The target is a YbaB/EbfC DNA-binding family protein from Actinomycetes.

Target sequence: MRSEDPVATYQLRVGEIAERAEAARSQVAAIRPSVTSDDGAVTVSVTATGSLAGIEFGASARDLDLPELAAKIMRTAQQARVQAAEEAQQVLGALVGESGAAMDFVRSQLPALSEPVPEPPNRDFEDGFQGRGL

Starting minibinder: SPRLEFAIVAYLIMALKGEKPSPEEAVESLNDFFKKNASPDESVEFTLNEDGIPYPEGFDEDDELSLLVSFLFKKLADDDDDD

Structure prediction before any mutation:
């Protein structure tokens, strides 16, 4: 029979859990990956949930057609979203465990975790799939 | 503890989606999350307490789940986010 002081025990446990949850929130809120395209033309940053946080253009962006620039922005943004989702998953996995129903739910709420990274444009469709000859 | 983990995850997702949810939105999200993920033995329904904070129905106010939900979602209801 547990009749001693369960409220004090629960308050200590809740305080520890709440501190870890707030630390995780702060860590995830600070996730802002910036990815720069290979030619330096575009740098895109996103939040942990994949929302666009910023776009910057380098000098070489002036050398691109608008369609090329748009494609580069979209590819660079998707690379940043994948990185943000990976970082968020690591932080949340450390809090609630990397496997289990809670983490499965987290993965379902971060759509970027389930989307593939777009292929680079210099993959040539005329030659089909480019491998290293294997 | 699955219930505590579910409550934590629900809190984090809501806290990260931009502005704070209304108390009614928080309760709806908690209920939806537990309905989808909790087994029947872990099932919990949430409502708003006297202070307008999400609260698990049928649990004592000094229960670990009640205290955790109150701590986490009170911060969402207040503007005292930190600095």
């Amino acid at each position: 029979m547990r009749s001693e002081d369960p409220v004090a025990t629960y308050q200590l446990r809740v305080g520890e859990i709440a501190e870890r949850a707030e630390a995780a929130r702060s860590q995830v809120a600070a996730i802002r990956p910036s990815v720069t395209s290979d030619d330096g033309a575009v740098t895109v940053s996103v939040t942990a949930t994949g929302s666009l946080a910023g776009i910057e253009f380098g000098a070489s962006a002036r050398d691109l057609d608008l369609p090329e620039l748009a494609a580069k922005i979209m590819r660079t943004a998707q690379q940043a979203r994948v990185q943000a989702a990976e970082e968020a998953q690591q932080v949340l996995g450390a809090l609630v465990g990397e496997s289990g129903a809670a983490m499965d739910f987290v993965r379902s709420q971060l759509p970027a975790l389930s989307e593939p990274v777009p292929e680079p444009p210099n993959r040539d469709f005329e030659d089909g799939f480019q491998g290293r000859g294997l | 503890s699955p219930r505590l983990e579910f409550a934590i995850v629900a809190y984090l997702i809501m806290a990260l989606k931009g502005e704070k949810p209304s108390p009614e939105e928080a309760v709806e999200s908690l209920n939806d999350f537990f309905k989808k993920n909790a087994s029947p033995d872990e099932s919990v329904e949430f409502t708003l307490n006297e202070d307008g904070i999400p609260y698990p129905e049928g649990f004592d106010e000094d229960d670990e789940l009640s205290l955790l939900v109150s701590f986490l979602f009170k911060k969402l209801a207040d503007d005292d986010d930190d600095d």

All structures and binding effects here are model predictions, so experiments might show something different.

## Round 1: position 12

We begin with Leu12→Ile in the binder's first helix, which is expected to enhance affinity. Leucine rests against the target's Arg25; isoleucine keeps that contact and also reaches target Leu92. Elsewhere, binder Ile8 picks up target Ala21 and binder Leu68 picks up target Ala18, while binder Val9 loses target Ala102. The two side chains are the same size, so the gain probably comes from shape, with isoleucine branching closer to the backbone. Ile12 enters the working design.

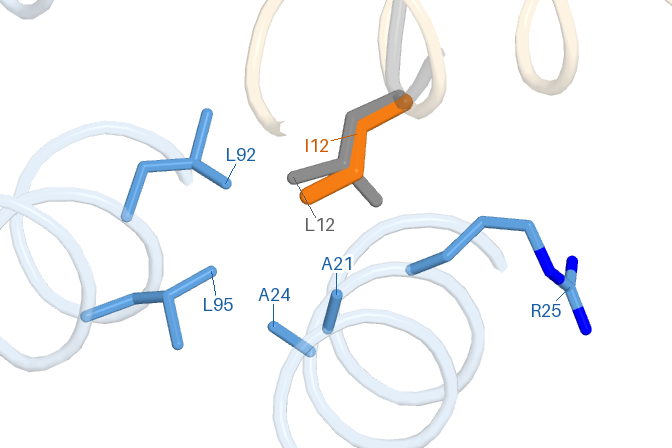
Leu12→Ile, with the old side chain in gray, the new one in orange, and target residues including Arg25 and Leu92 in blue. Each close-up shows one of several predicted models, with close polar atoms joined by dashes; some don't hold up in repeat predictions, and the text doesn't count them.

## Round 2: position 75

Lys75→Arg, in the binder's third helix, leaves predicted affinity about the same. Lysine only grazes the target's Glu19 and Glu22, and arginine grazes Glu22 alone. The charges are complementary, but neither side chain engages closely. We keep lysine.

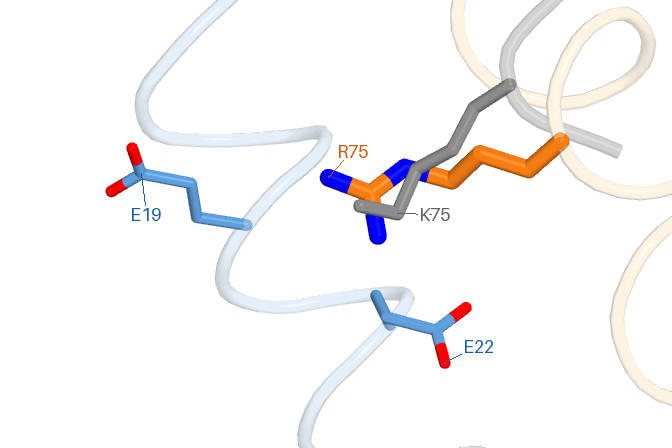
Lys75→Arg beside target Glu19 and Glu22.

## Round 3: position 37

Asn37→Tyr, in the binder's second helix, is favored by the calculation. Asparagine already touches the target's Phe105. Tyrosine lies against both Phe105 and Asp104, and forms a hydrogen bond to target Ser108. A broad ring tipped with a hydroxyl seems well suited to this partly aromatic, partly polar patch. We carry Tyr37 forward.

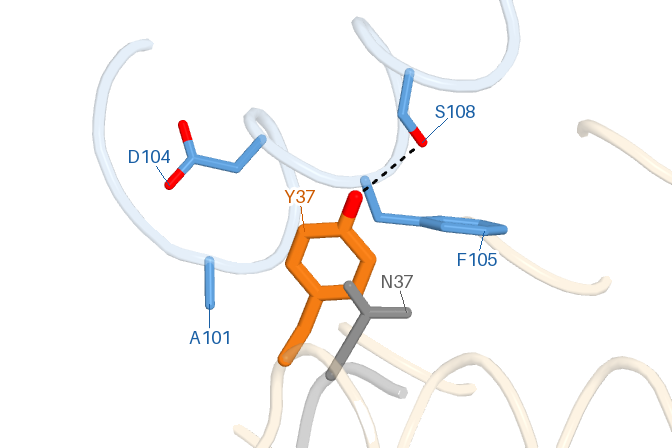
Asn37→Tyr with target Asp104, Phe105 and Ser108.

## Round 4: position 6

With Phe6→Leu in its first helix, the design is expected to be a stronger binder. Phenylalanine sits over the target's Ala101 and Ala102, whereas leucine meets Phe105 instead. The smaller side chain is still hydrophobic, and it may fit against that ring better than phenylalanine fits against the alanines. Leu6 joins Ile12 and Tyr37 in the working design.

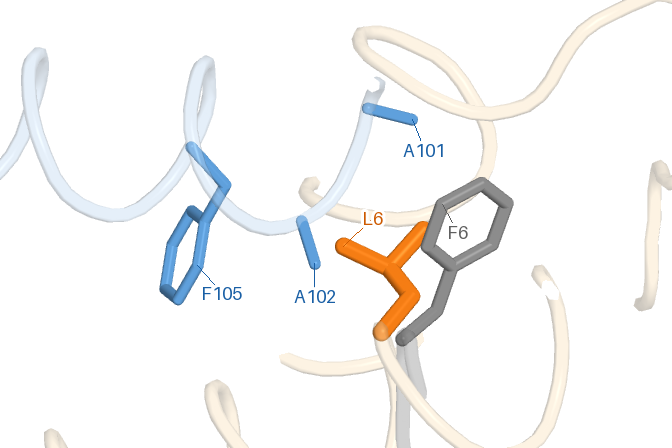
Phe6→Leu near target Ala101, Ala102 and Phe105.

## Round 5: position 5

Next door in the binder, Glu5→His makes little difference to expected affinity. Both side chains lean on the target's Val96, and histidine adds a hydrogen bond to its backbone. A new hydrogen bond need not be a net gain, perhaps because the partners give up bonds to water to make it. Glu5 stays.

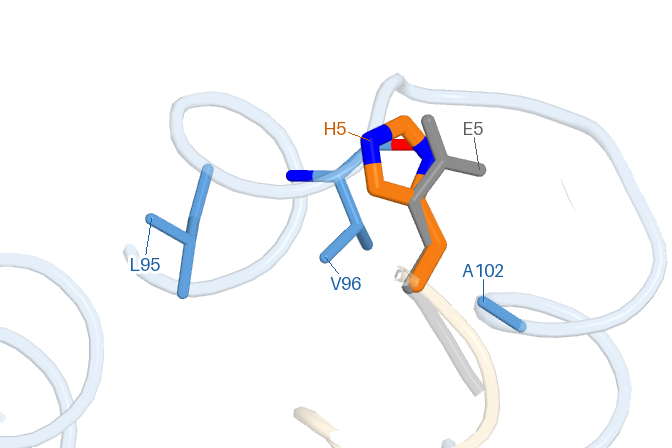
Glu5→His with target Leu95, Val96 and Ala102.

## Round 6: position 75

Lys75→Arg comes up again, now in the updated working design, and the calculation has no clear preference. Here lysine lies against the target's Glu22; arginine does the same and forms a salt bridge with it. Competition from water may leave that ion pair worth little. Again we retain lysine.

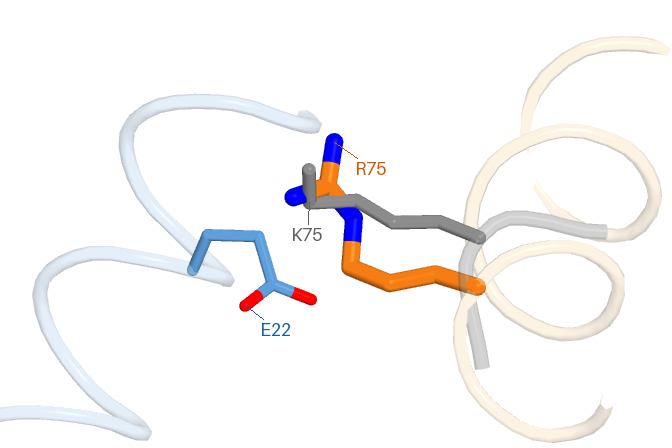
Lys75→Arg next to target Glu22.

## Round 7: position 39

Ser39→Pro, in a binder loop, is expected to bind about as well as the working design. Serine has no consistent contact with the target, and proline merely brushes its Ala101. Proline can stiffen a loop, but no benefit shows here, and Ser39 remains.

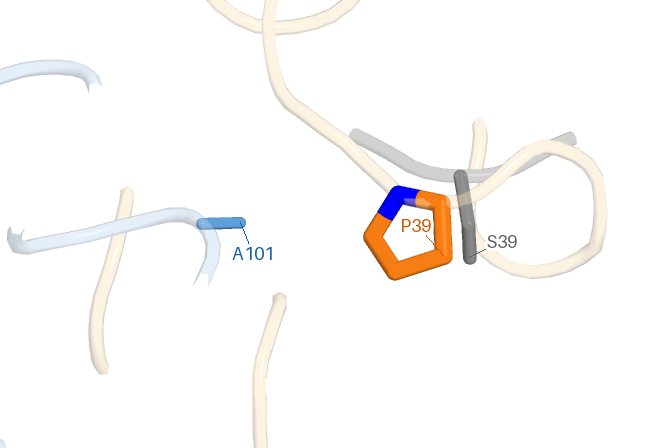
Ser39→Pro near target Ala101.

## Round 8: position 55

Tyr55→Ser, on the binder's second strand, is neither favored nor disfavored by the calculation. Neither residue keeps up any contact with the target, which probably explains why losing a whole aromatic ring matters so little. The substitution is not kept.

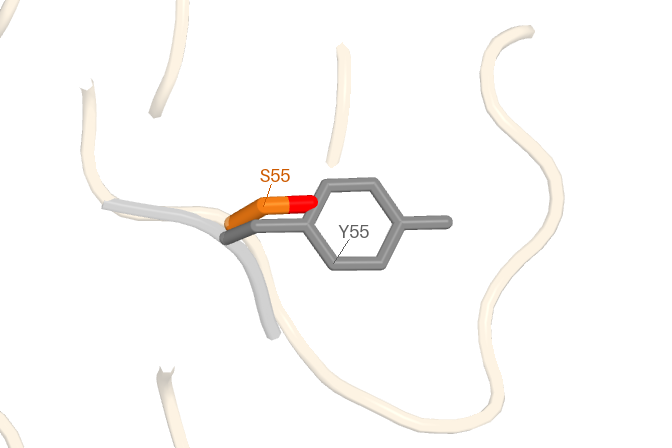
Tyr55→Ser, with no target residue close enough to be drawn.

## Round 9: position 6

Leu6→Gln, in the binder's first helix, is expected to reduce affinity. Leucine's contact with the target's Phe105 disappears, and glutamine only skims target Ala101. Binder Leu67 gains a contact with target Gln11, evidently too little to compensate. Together with round 4, this suggests that position 6 does best with a nonpolar side chain that meets Phe105. We keep leucine.

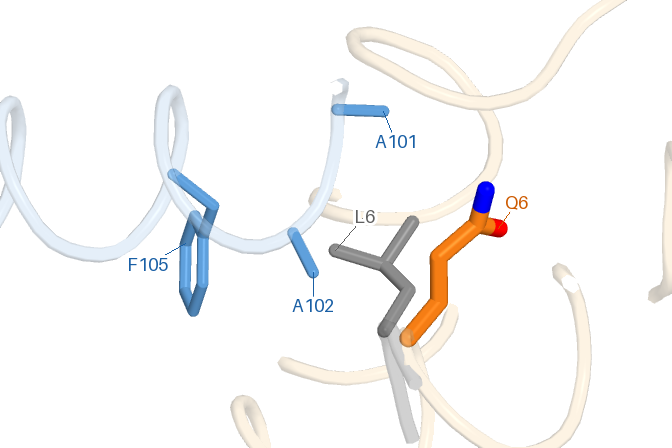
Leu6→Gln with target Ala101, Ala102 and Phe105.

## Round 10: position 72

The calculation strongly disfavors Leu72→Lys in the binder's third helix. Leucine rests on the target's Ala18. With lysine, the model cannot place the binder reliably, so we have no new contacts to interpret. A charge may be poorly tolerated against this nonpolar spot, or it may disturb the binder's own packing. Leu72 stays.

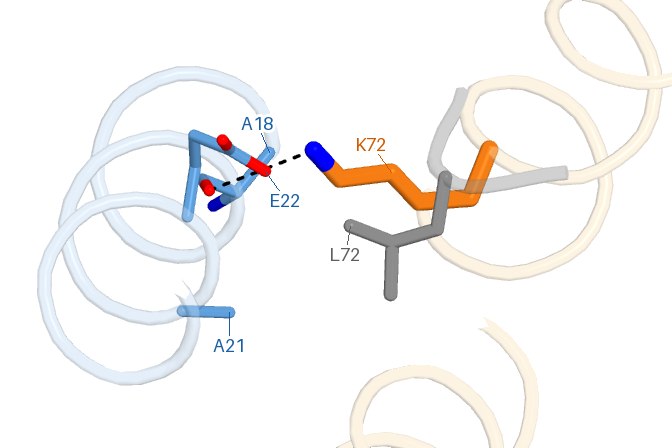
Leu72→Lys with target Ala18, Ala21 and Glu22.

## Round 11: position 16

Leu16→Phe, at the end of the binder's first helix, is expected to give a much weaker binder. Leucine sits against the target's Val28 and Ala29. Phenylalanine keeps Val28 but trades Ala29 for Thr49 in a target loop, while binder Leu6 gains target Ala102. Both side chains are hydrophobic, so the likely problem is the bulk and flatness of the ring. The working design keeps leucine.

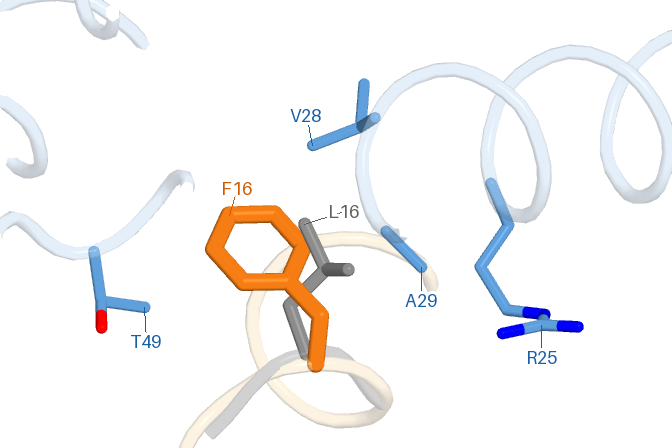
Leu16→Phe among target Arg25, Val28, Ala29 and Thr49.

## Round 12: position 4

Near the start of the binder, Leu4→Gln is disfavored by the calculation. Either side chain makes only glancing contact with the target's Ile17, and the variant adds a contact between binder Leu6 and target Ala102. These contacts do not explain the loss. We stay with Leu4.

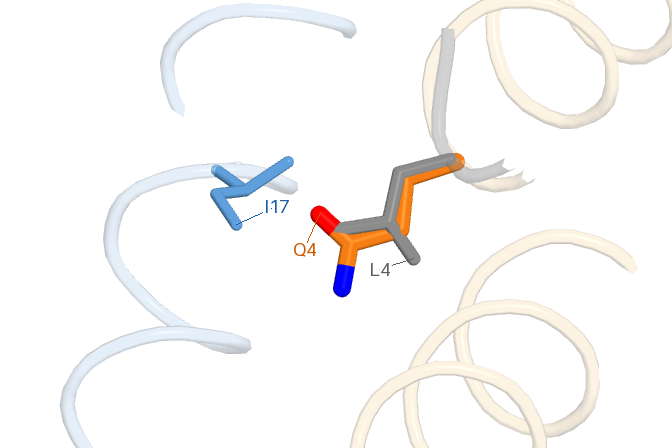
Leu4→Gln beside target Ile17.

## Round 13: position 5

Glu5→Lys reverses a charge on the binder's first helix and is expected to reduce affinity. Lysine keeps glutamate's contact with the target's Val96 and adds a hydrogen bond to its backbone. Histidine does the same without a penalty, so the contacts alone cannot account for this. Lysine's full positive charge is one possible cause. Glutamate remains.

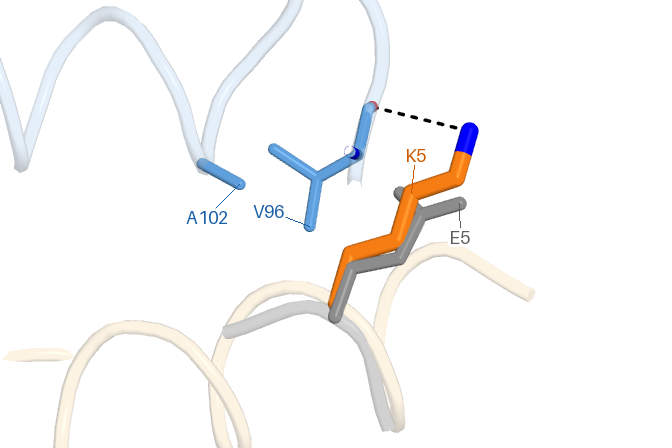
Glu5→Lys with target Val96 and Ala102.

## Round 14: position 9

With Val9→Met in the middle of its first helix, the design is expected to be a weaker binder. Valine nestles among the target's Val96, Ala102, Phe105 and Val106. Methionine keeps these and extends to Leu92 and Leu95. Touching more of the target is not the same as fitting it, and the longer chain may crowd a site that valine already fills. We keep valine.

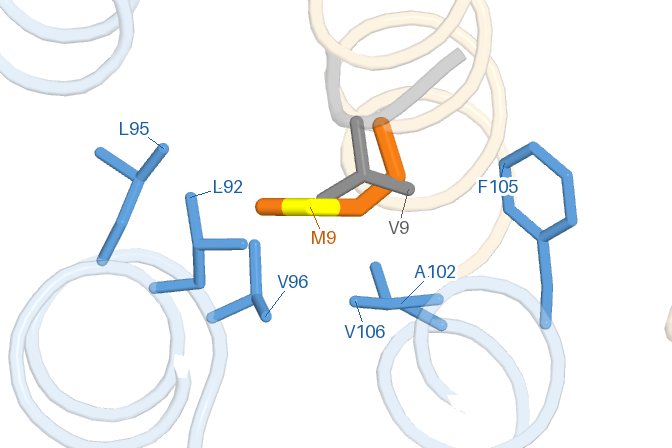
Val9→Met among target Leu92, Leu95, Val96, Ala102, Phe105 and Val106.

## Round 15: position 9

Val9→Leu, at the same binder position, is expected to reduce affinity sharply. Leucine retains valine's partners and adds the target's Leu92, but binder Tyr37 loses its contact with target Asp104. One reading is that the extra bulk nudges the helices out of their preferred arrangement. The working design is unchanged.

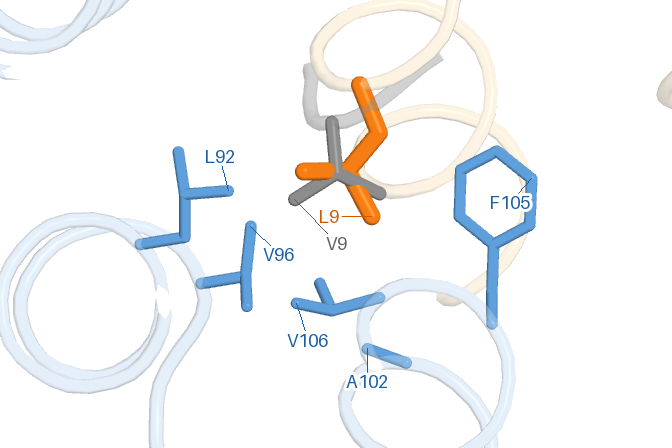
Val9→Leu with target Leu92, Val96, Ala102, Phe105 and Val106.

## Round 16: position 9

Val9→Ile in the binder is disfavored by the calculation. Isoleucine keeps the target's Val96, Phe105 and Val106, gains Leu92 and loses Ala102. Meanwhile, binder Leu6 picks up target Ala102 and binder Leu16 picks up target Arg25. Isoleucine branches like valine and is only one carbon larger, so with methionine and leucine it points to a tight limit on size. Val9 stays.

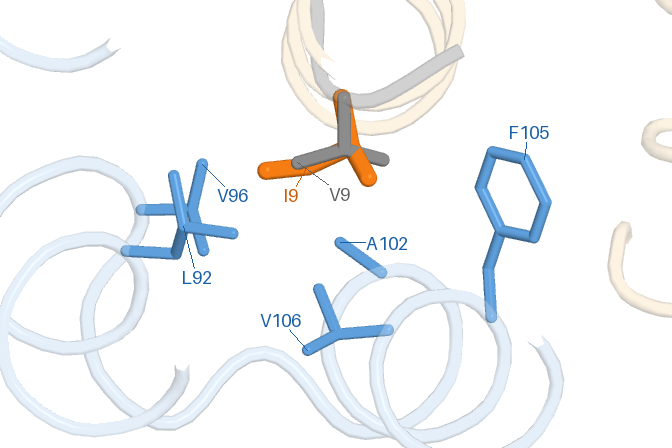
Val9→Ile with target Leu92, Val96, Ala102, Phe105 and Val106.

## The resulting design

The best design carries Leu12→Ile + Asn37→Tyr + Phe6→Leu. It is expected to be a much stronger binder than the starting design, and its interface is predicted with confidence.

Final sequence: SPRLELAIVAYIIMALKGEKPSPEEAVESLNDFFKKYASPDESVEFTLNEDGIPYPEGFDEDDELSLLVSFLFKKLADDDDDD

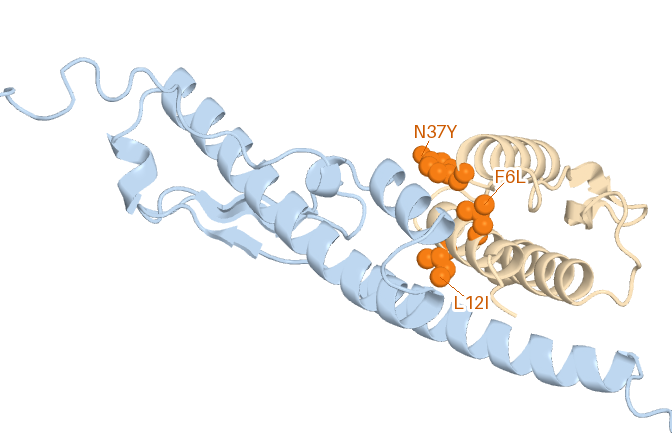
The whole final complex, with the target in pale blue, the binder in pale orange, and side chains that differ from the start as orange spheres.

## What this target wants

The predictions favor a closely fitted, aliphatic face on the binder's first helix. That means a small valine at position 9 among target Val96, Ala102, Phe105 and Val106, with leucine at 6 against Phe105. Further along, it means isoleucine at 12 between target Arg25 and Leu92, and leucine at 16 on target Val28 and Ala29. On the binder's second helix, they favor tyrosine at 37, which combines packing against target Asp104 and Phe105 with a hydrogen bond to Ser108.

The binder's third helix lays Leu67, Leu68, Phe71 and Leu72 along the target helix from Tyr10 to Ala18. Of these, only position 72 is tested, and there leucine is strongly preferred to lysine.

The predictions argue against larger side chains at binder position 9, phenylalanine at 6 or 16, glutamine at 4 or 6, and lysine at 5 or 72. An added hydrogen bond at 5 or salt bridge at 75 brings no expected gain. Above all, they favor hydrophobic side chains whose size and shape match the space the target offers.